# Reading the interface between a minibinder and CheW

The starting design is a 66-residue minibinder that lays two helices and their connecting loop against the chemotaxis protein CheW from Acetobacter. All structures here, and the direction of every change in binding, are computed predictions that no measurement has confirmed.

Target sequence: MPSTENNRNTAPPAQILTFQVGGQIYGLGLLSVVEIGNWSEIRPLPAAPHYIAGVINVRGTALSVVDMGIFFKERAQRAEKAAHTSIILVDLGAVRVGLLVDRVCDIVSMQGVEIQPVPAAGGRESGKVLSGLAIIGDDIIGLLDLPAFGASIELPNVTANMLNH

Starting design: SSDLSEEEQIERRAEEKREENLAVIEFLKALLKTFAGRNSPDDKRIKKIFKKNLKEVFEENERLAQ

Predicted structure:
């Protein structure tokens, strides 16, 4: 592809939704967001991986929820819900999942933003699902690579277990 | 060869951005509809974030049309 206008049509998402997990700020492509809410009834799944907070019911459909604080290893155990916690429903293509985060922060433009690489040998598990580090204002924002994130998680079969009553 | 002048390349870039922005506008409108009737303090804060972004994208598109 030449360096002309065609590259601009296939560029990464122009805008990201930013959110906070622990002391860190992350972002994901805005157009992958399905819905944001605070589903108070997260039903635990004892046999699921420790980063799975449970299942929520979104208009009759059961969706797994990933506790991003546990996934990013910001905490070993699920904390009691803070007043600002939210669940971001994202479209991973084959499946939709909820991301339980500490706070939804903003929508920001990626136009003209410098993106630094994440060291592959950095040893942090959060770096394995980040596509880069964006510097926006005073913040360093970890850009969540949704395909890599989806490949990194084990999702239980929630539809058979939760909706077949 | 130079099938497109610099002015034509700039106009094509602007047209492509306008089309991209229209898709974002429709996306944000649909996302805001999921907040209908929701009025918790956090719901209000998040709606404000989306409404602000919708306004900014709409205004950018008007500038690109000039």
């Amino acid at each position: 592809m030449p360096s002309t206008e065609n590259n601009r049509n296939t560029a990464p998402p122009a805008q990201i939704l930013t959110f906070q997990v622990g002391g860190q700020i992350y972002g994901l492509g805005l157009l992958s967001v399905v819905e944001i809410g605070n589903w108070s009834e997260i039903r635990p799944l004892p046999a699921a991986p420790h980063y799975i907070a449970g299942v929520i019911n979104v208009r009759g459909t059961a969706l797994s929820v990933v506790d991003m604080g546990i996934f990013f290893k910001e905490r070993a155990q699920r904390a009691e819900k803070a007043a600002h916690t939210s669940i971001i429903l994202v479209d991973l293509g084959a499946v939709r999942v909820g991301l339980l985060v500490d706070r939804v922060c903003d929508i920001v433009s990626m136009q003209g933003v410098e993106i630094q690489p994440v060291p592959a040998a950095g040893g942090r598990e959060s770096g394995k699902v980040l596509s880069g580090l964006a510097i926006i204002g005073d913040d360093i924002i970890g850009l969540l690579d949704l395909p890599a994130f989806g490949a990194s998680i084990e999702l239980p079969n929630v539809t058979a277990n939760m909706l077949n009553h | 060869s130079s099938d497109l002048s610099e002015e034509e390349q700039i106009e094509r870039r602007a047209e492509e951005k306008r089309e991209e922005n229209l898709a974002v506008i429709e996306f944000l409108k649909a996302l805001l509809k999921t907040f209908a009737g929701r009025n918790s303090p956090d719901d209000k804060r998040i709606k404000k974030i989306f409404k602000k972004n919708l306004k900014e994208v709409f205004e950018e598109n008007e500038r690109l049309a000039q």

On binder helix 1, Phe27 rests against target Leu30, Leu31 and Val33. The binder's own Leu31 also meets target Val33, and its Thr34 meets target Glu35. From the binder's loop, Arg38 hydrogen-bonds to the backbone of target Ile36.

On binder helix 2, Ile46, Ile49 and Phe50 cover a strand surface formed by target Ile36, Val104, Asp106 and Ile107. Binder Asp42, Arg45 and Asn53 add hydrogen bonds to target Ser86, the Val104 backbone and Gln15, respectively.

Every substitution is in the binder. Each variant is built from and compared with the reference, meaning the best design so far.

## The helices and their connecting loop

Problem: What follows from histidine in place of Gln9, methionine in place of Lys17, tryptophan in place of Arg45 and valine in place of Ile46?

Solution: The variant is far less likely to bind, by the model, and has no reliable pose. In the reference, Arg45 bonds to the backbone of target Val104, while Ile46 contacts target Ile36 and Val104. Tryptophan may be unable to reproduce that bond, and valine offers less hydrophobic surface. The starting design stays.

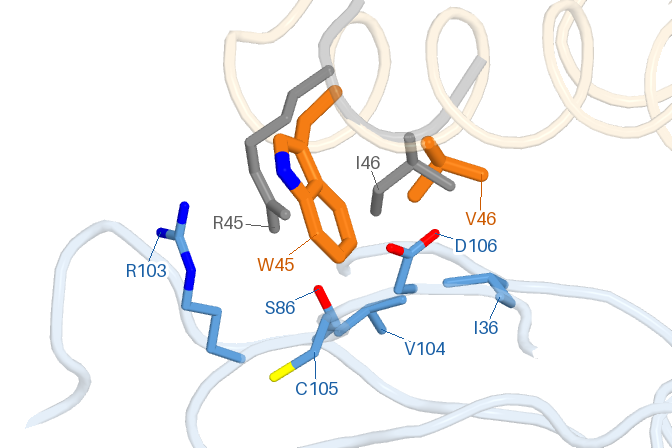
Tryptophan in place of Arg45 and valine in place of Ile46, overlaid on the reference pose near target Ile36, Arg103 and Val104, with old side chains gray, new ones orange and target residues blue. Dashes in these pictures mark polar contacts in a single prediction; a bond that most other predictions lack is treated as absent in the text.

Problem: How does the design fare with methionine in place of Glu16, isoleucine in place of Phe27, valine in place of Thr34 and lysine in place of Phe50?

Solution: The modelled interface deteriorates sharply, and no dependable placement emerges. Phe50 normally covers target Ile36 and Ile107, where burying a charged lysine is probably costly, although the other substitutions could contribute.

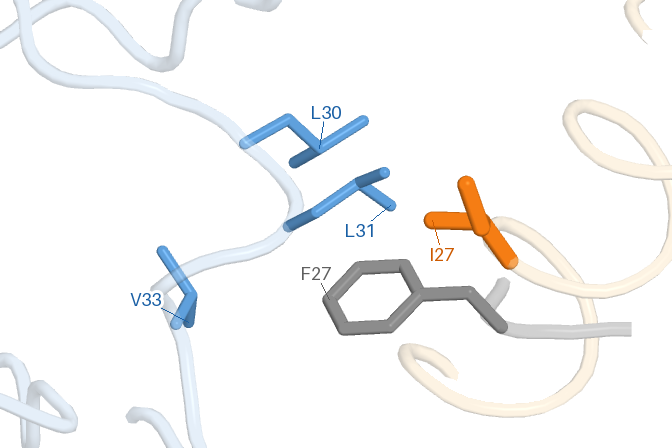
Isoleucine in place of Phe27, overlaid on the reference pose beside target Leu30, Leu31 and Val33.

Problem: What about glycine in place of Glu16, phenylalanine in place of Glu20, valine in place of Arg38 and valine in place of Ile49?

Solution: These substitutions are expected to reduce affinity greatly, and the pose is uncertain. Valine's side chain cannot supply Arg38's hydrogen bond, and shortening Ile49 may loosen its fit against target Asp106 and Ile107. Glycine can also destabilize a helix.

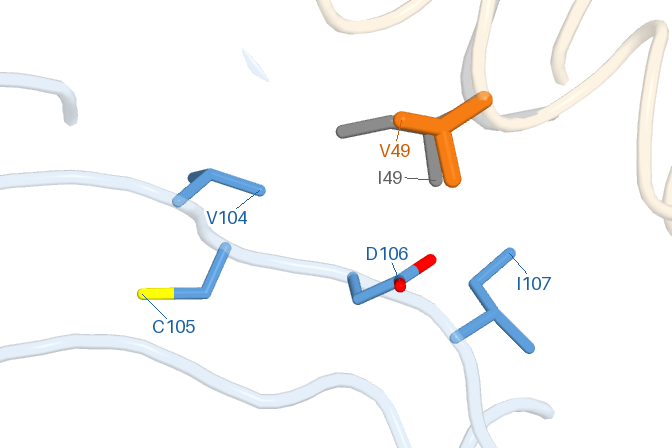
Valine in place of Ile49, overlaid on the reference pose near target Asp106 and Ile107.

Problem: What happens with isoleucine in place of Arg38 and arginine in place of Phe50?

Solution: By the model, binding is much less likely, with no trustworthy pose. The pair removes the loop's hydrogen-bond donor to target Ile36 and puts charge where a ring covers hydrophobic residues. Either change could be responsible.

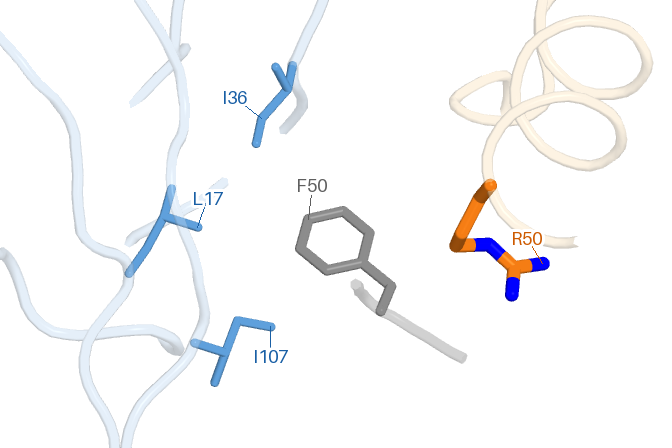
Arginine in place of Phe50, overlaid on the reference pose near target Leu17, Ile36 and Ile107.

Problem: On helix 1, what is the effect of aspartate in place of both Glu16 and Glu20?

Solution: The pair is expected to reduce affinity. Position 16 has no lasting target contact before or after, and position 20 loses only a glancing touch with target Ala14. The contacts explain little, but aspartate's weaker preference for helices may matter.

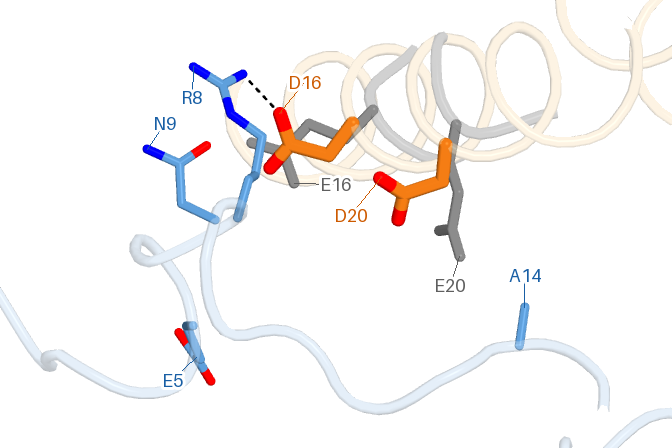
Aspartate in place of Glu16 and Glu20, shown with target Glu5, Arg8, Asn9 and Ala14.

Problem: How does a variant with methionine in place of Glu16 and leucine in place of Arg38 compare?

Solution: The modelled interface deteriorates severely, leaving no convincing placement. Since Glu16 has no stable target partner, the likelier cause is that leucine's side chain cannot bond to the backbone of target Ile36. The starting design remains the reference.

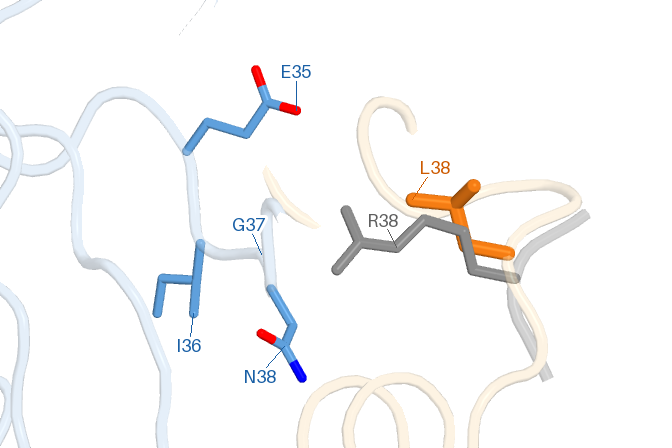
Leucine in place of Arg38, overlaid on the reference pose beside target Glu35 through Asn38.

## The face of helix 1

Problem: What comes of methionine in place of Leu28 and threonine in place of Leu31?

Solution: The variant is less likely to bind, by the model. Met28 gains packing against target Ile107, but the smaller, polar Thr31 loses target Val33, and binder Asn53 loses its bond to target Gln15. The losses apparently outweigh the gain.

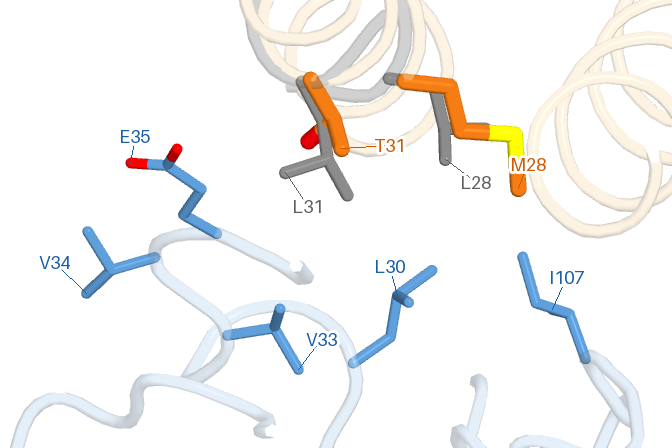
Methionine in place of Leu28 and threonine in place of binder Leu31, near target Leu30, Val33 and Ile107.

Problem: What changes with glutamine in place of Glu16 and tyrosine in place of Phe35?

Solution: Affinity is expected to fall steeply. Phe35 only grazes target Ile36, whereas tyrosine hydrogen-bonds to its backbone. However, binder Leu31 loses target Val33, and position 16 still has no lasting contact. Accommodating the hydroxyl may disturb nearby packing, so a new hydrogen bond need not mean a better design.

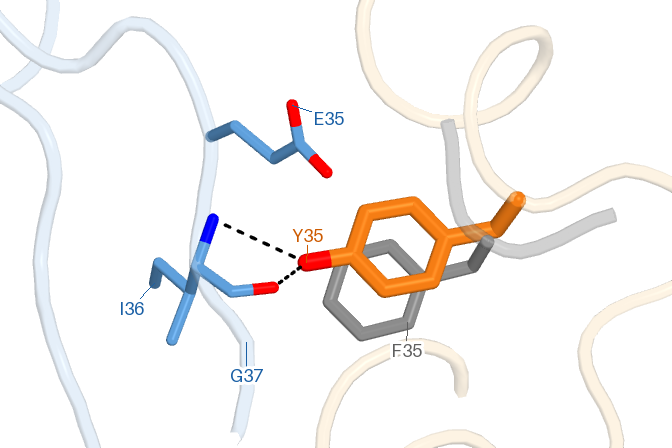
Tyrosine in place of Phe35, beside target Glu35, Ile36 and Gly37.

Problem: What results from lysine in place of Gln9, aspartate in place of Arg12, isoleucine in place of Glu20 and proline in place of Leu31?

Solution: Predicted binding becomes far less likely, and the pose is unresolved. Of the four original residues, only Leu31 has a substantial contact, with target Val33. Proline lacks a backbone amide hydrogen and plausibly distorts the helix there.

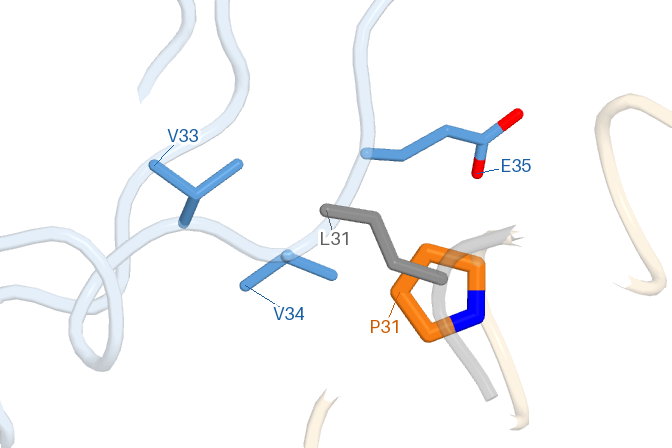
Proline in place of binder Leu31, overlaid on the reference pose near target Val33, Val34 and Glu35.

Problem: How does the design respond to phenylalanine in place of Leu31 and leucine in place of Ile46?

Solution: The modelled interface improves, and this variant becomes the reference. Phe31 keeps target Val33 and also reaches target Val34, Glu35 and Ile36. Leu46 retains target Val104 but gives up Ile36. The ring's broader coverage is a plausible cause, though neither substitution is tested alone.

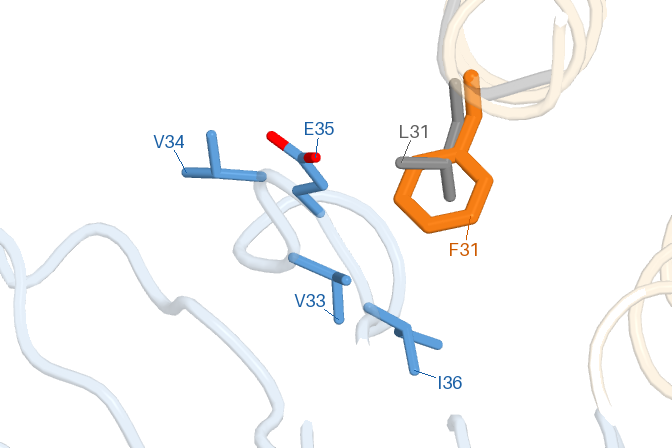
Phenylalanine in place of binder Leu31, beside target Val33 through Ile36.

Problem: What follows from leucine in place of Val24 and valine in place of Leu28?

Solution: The pair is expected to reduce affinity greatly and is dropped. Position 24 keeps target Gln15 and adds target Leu31, while position 28 still brushes target Leu30 but loses a faint contact with Ile107. These small shifts do not explain so large a decline.

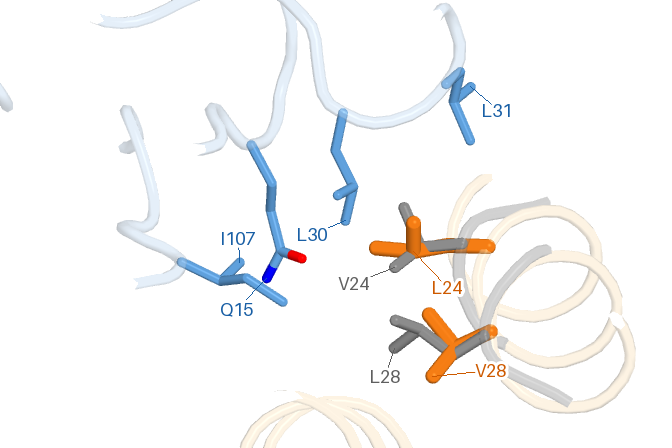
Leucine in place of Val24 and valine in place of Leu28, near target Gln15, Leu30, Leu31 and Ile107.

## The polar rim and the hydrophobic center

Problem: What happens with valine in place of Phe27 and arginine in place of Lys52?

Solution: The variant is more likely to bind, by the model, and both substitutions carry forward. Lys52 has no lasting contact, whereas Arg52 forms a salt bridge with target Asp106. Val27 keeps only target Leu30, but binder Ala23 and Val24 now meet target Leu31, and binder Phe31 gains target Leu30.

Together these gains seem to outweigh the lost contacts of binder Phe31, Arg45 and Asn53 with target Glu35, Arg103 and Gln15, respectively.

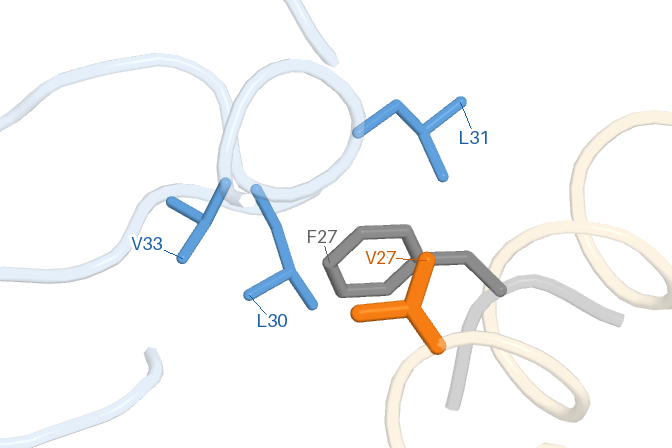
Valine in place of Phe27, beside target Leu30, Leu31 and Val33.

Problem: What is the effect of valine in place of Ala23 and glutamine in place of Arg38?

Solution: The modelled interface deteriorates markedly, with no reliable placement. Glutamine can donate hydrogen bonds, but may be too short to reach the backbone of target Ile36 as arginine does. Branched valine might also fit less well than alanine against target Leu31.

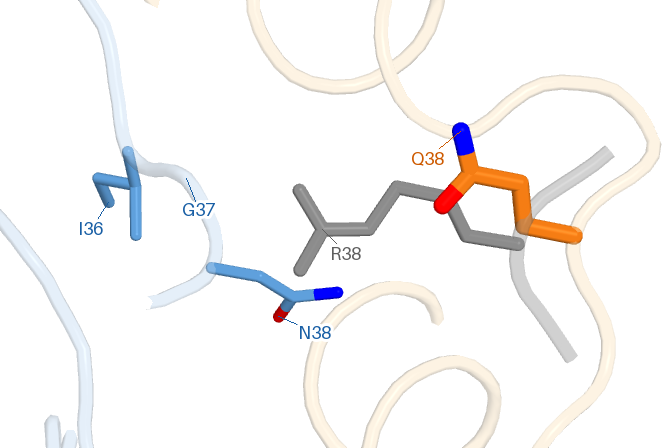
Glutamine in place of Arg38, overlaid on the reference pose near target Ile36, Gly37 and Asn38.

Problem: What about serine in place of Arg12, phenylalanine in place of Lys17, glutamate in place of Arg38 and tyrosine in place of Arg52?

Solution: Affinity is expected to drop sharply, and the pose is doubtful. Tyrosine cannot keep the salt bridge to target Asp106, and glutamate cannot replace arginine as a donor to target Ile36. Those changes probably matter more than the ones at positions 12 and 17, which have little or no target contact.

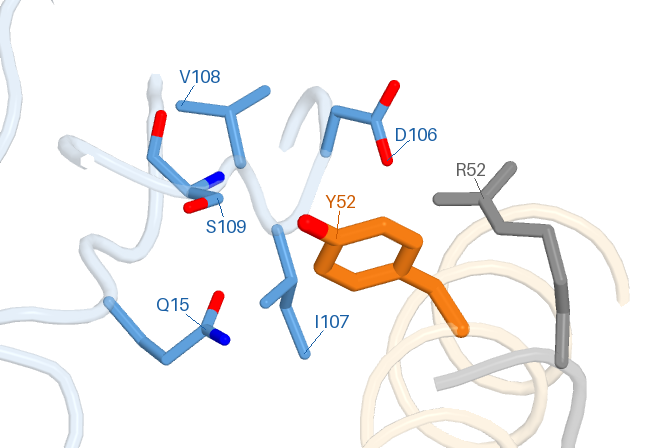
Tyrosine in place of Arg52, overlaid on the reference pose near target Gln15, Asp106 and Ile107.

Problem: What results from methionine in place of Ala23, alanine in place of Ile25, glutamate in place of Asp42 and valine in place of Asn53?

Solution: The set is expected to enhance affinity and becomes the reference. Where Asp42 only skims target His84 and Arg103, the longer Glu42 rests against the histidine and forms a salt bridge with the arginine. Met23 and Val53 preserve contacts with target Leu31 and Ile107, respectively, and position 25 stays out of the interface. Binder Arg52 also gains a bond to the backbone of target Ile107. Glutamate's reach may help, but the credit belongs to the whole set.

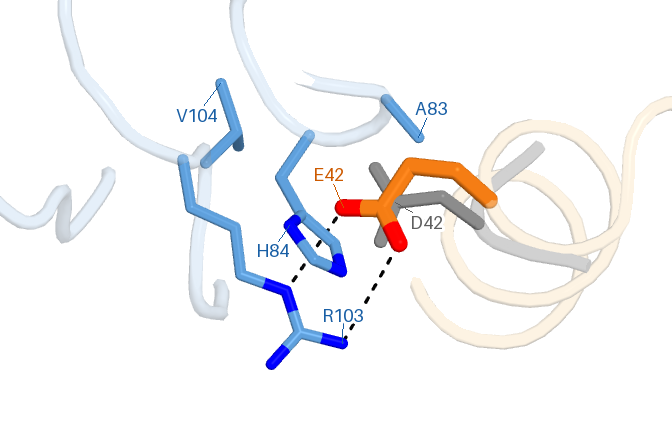
Glutamate in place of Asp42, near target His84 and Arg103.

Problem: How does the design fare with asparagine in place of Glu20, phenylalanine in place of Met23, glutamate in place of Leu28 and arginine in place of Leu46?

Solution: By the model, it is much less likely to bind and has no dependable pose. In the reference, Glu20, Met23 and Leu46 lie against target Ala14, Leu31 and Val104, respectively, while Leu28 brushes target Leu30 and Ile107. Charges at positions 28 and 46 probably suit those nonpolar surroundings poorly.

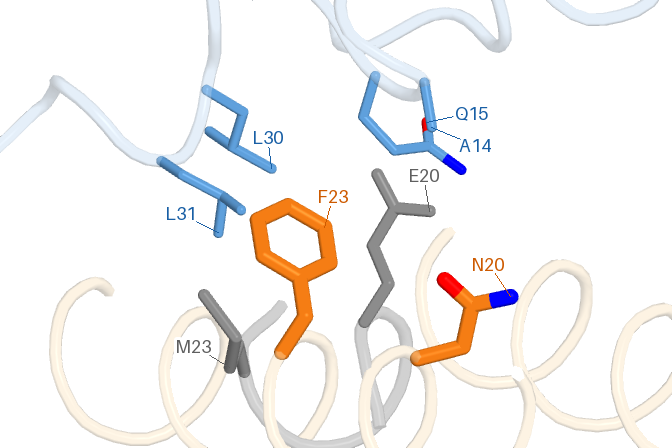
Phenylalanine in place of Met23 and asparagine in place of Glu20, overlaid on the reference pose near target Ala14, Gln15, Leu30 and Leu31.

Problem: What comes of lysine in place of Phe31, tryptophan in place of Phe35, tyrosine in place of Arg38 and leucine in place of Phe50?

Solution: The modelled interface deteriorates greatly, so the reference stands. Lys31 gives up target Leu30, Val33 and Ile36 for a faint touch on Val34. Tyr38 loses the loop's hydrogen bond, Leu50 leaves target Ile36 and merely grazes Ile107, and binder Val27 loses target Leu30. Trp35 maintains contact with target Ile36, apparently too little to compensate.

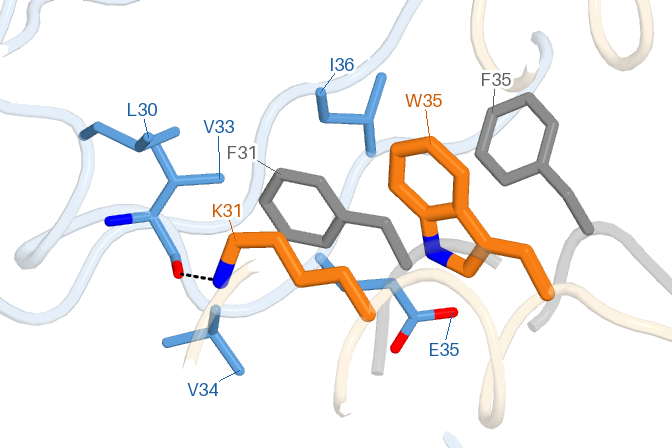
Lysine in place of Phe31 and tryptophan in place of Phe35, near target Leu30, Val33, Val34 and Ile36.

## What CheW wants from a binder

The best design carries Met23, Ala25, Val27, Phe31, Glu42, Leu46, Arg52 and Val53. By the model, it is far more likely to bind than the starting design.

Final design: SSDLSEEEQIERRAEEKREENLMVAEVLKAFLKTFAGRNSPEDKRLKKIFKRVLKEVFEENERLAQ

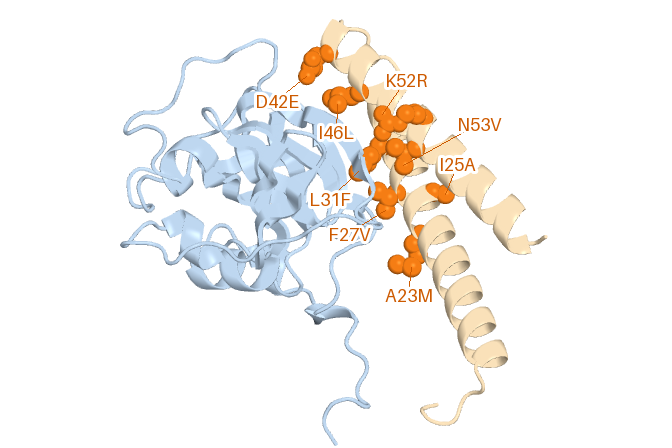
The whole final complex, with the target pale blue, the binder pale orange and side chains that differ from the start as orange spheres.

The predictions favor a hydrophobic center, with binder Phe31 and Phe50 covering target Leu30, Val33, Ile36 and Ile107. Binder Phe35 and nonpolar side chains at positions 23, 24, 27, 46, 49 and 53 extend that surface, and valine is large enough at 27 when accompanied by Arg52.

Around the center, they favor long, charged side chains. Binder Glu42 and Arg52 pair with target Arg103 and Asp106, while binder Arg38 and Arg45 bond to the target backbone. Every variant that replaces Arg38 fares much worse in prediction, although each also carries other substitutions.

The predictions argue against replacing Arg38 or Phe50, adding a hydroxyl to Phe35, putting polar or charged residues at positions 31 or 46, and introducing proline or glycine into helix 1. Because the substitutions come in groups, these preferences are inferences rather than isolated effects.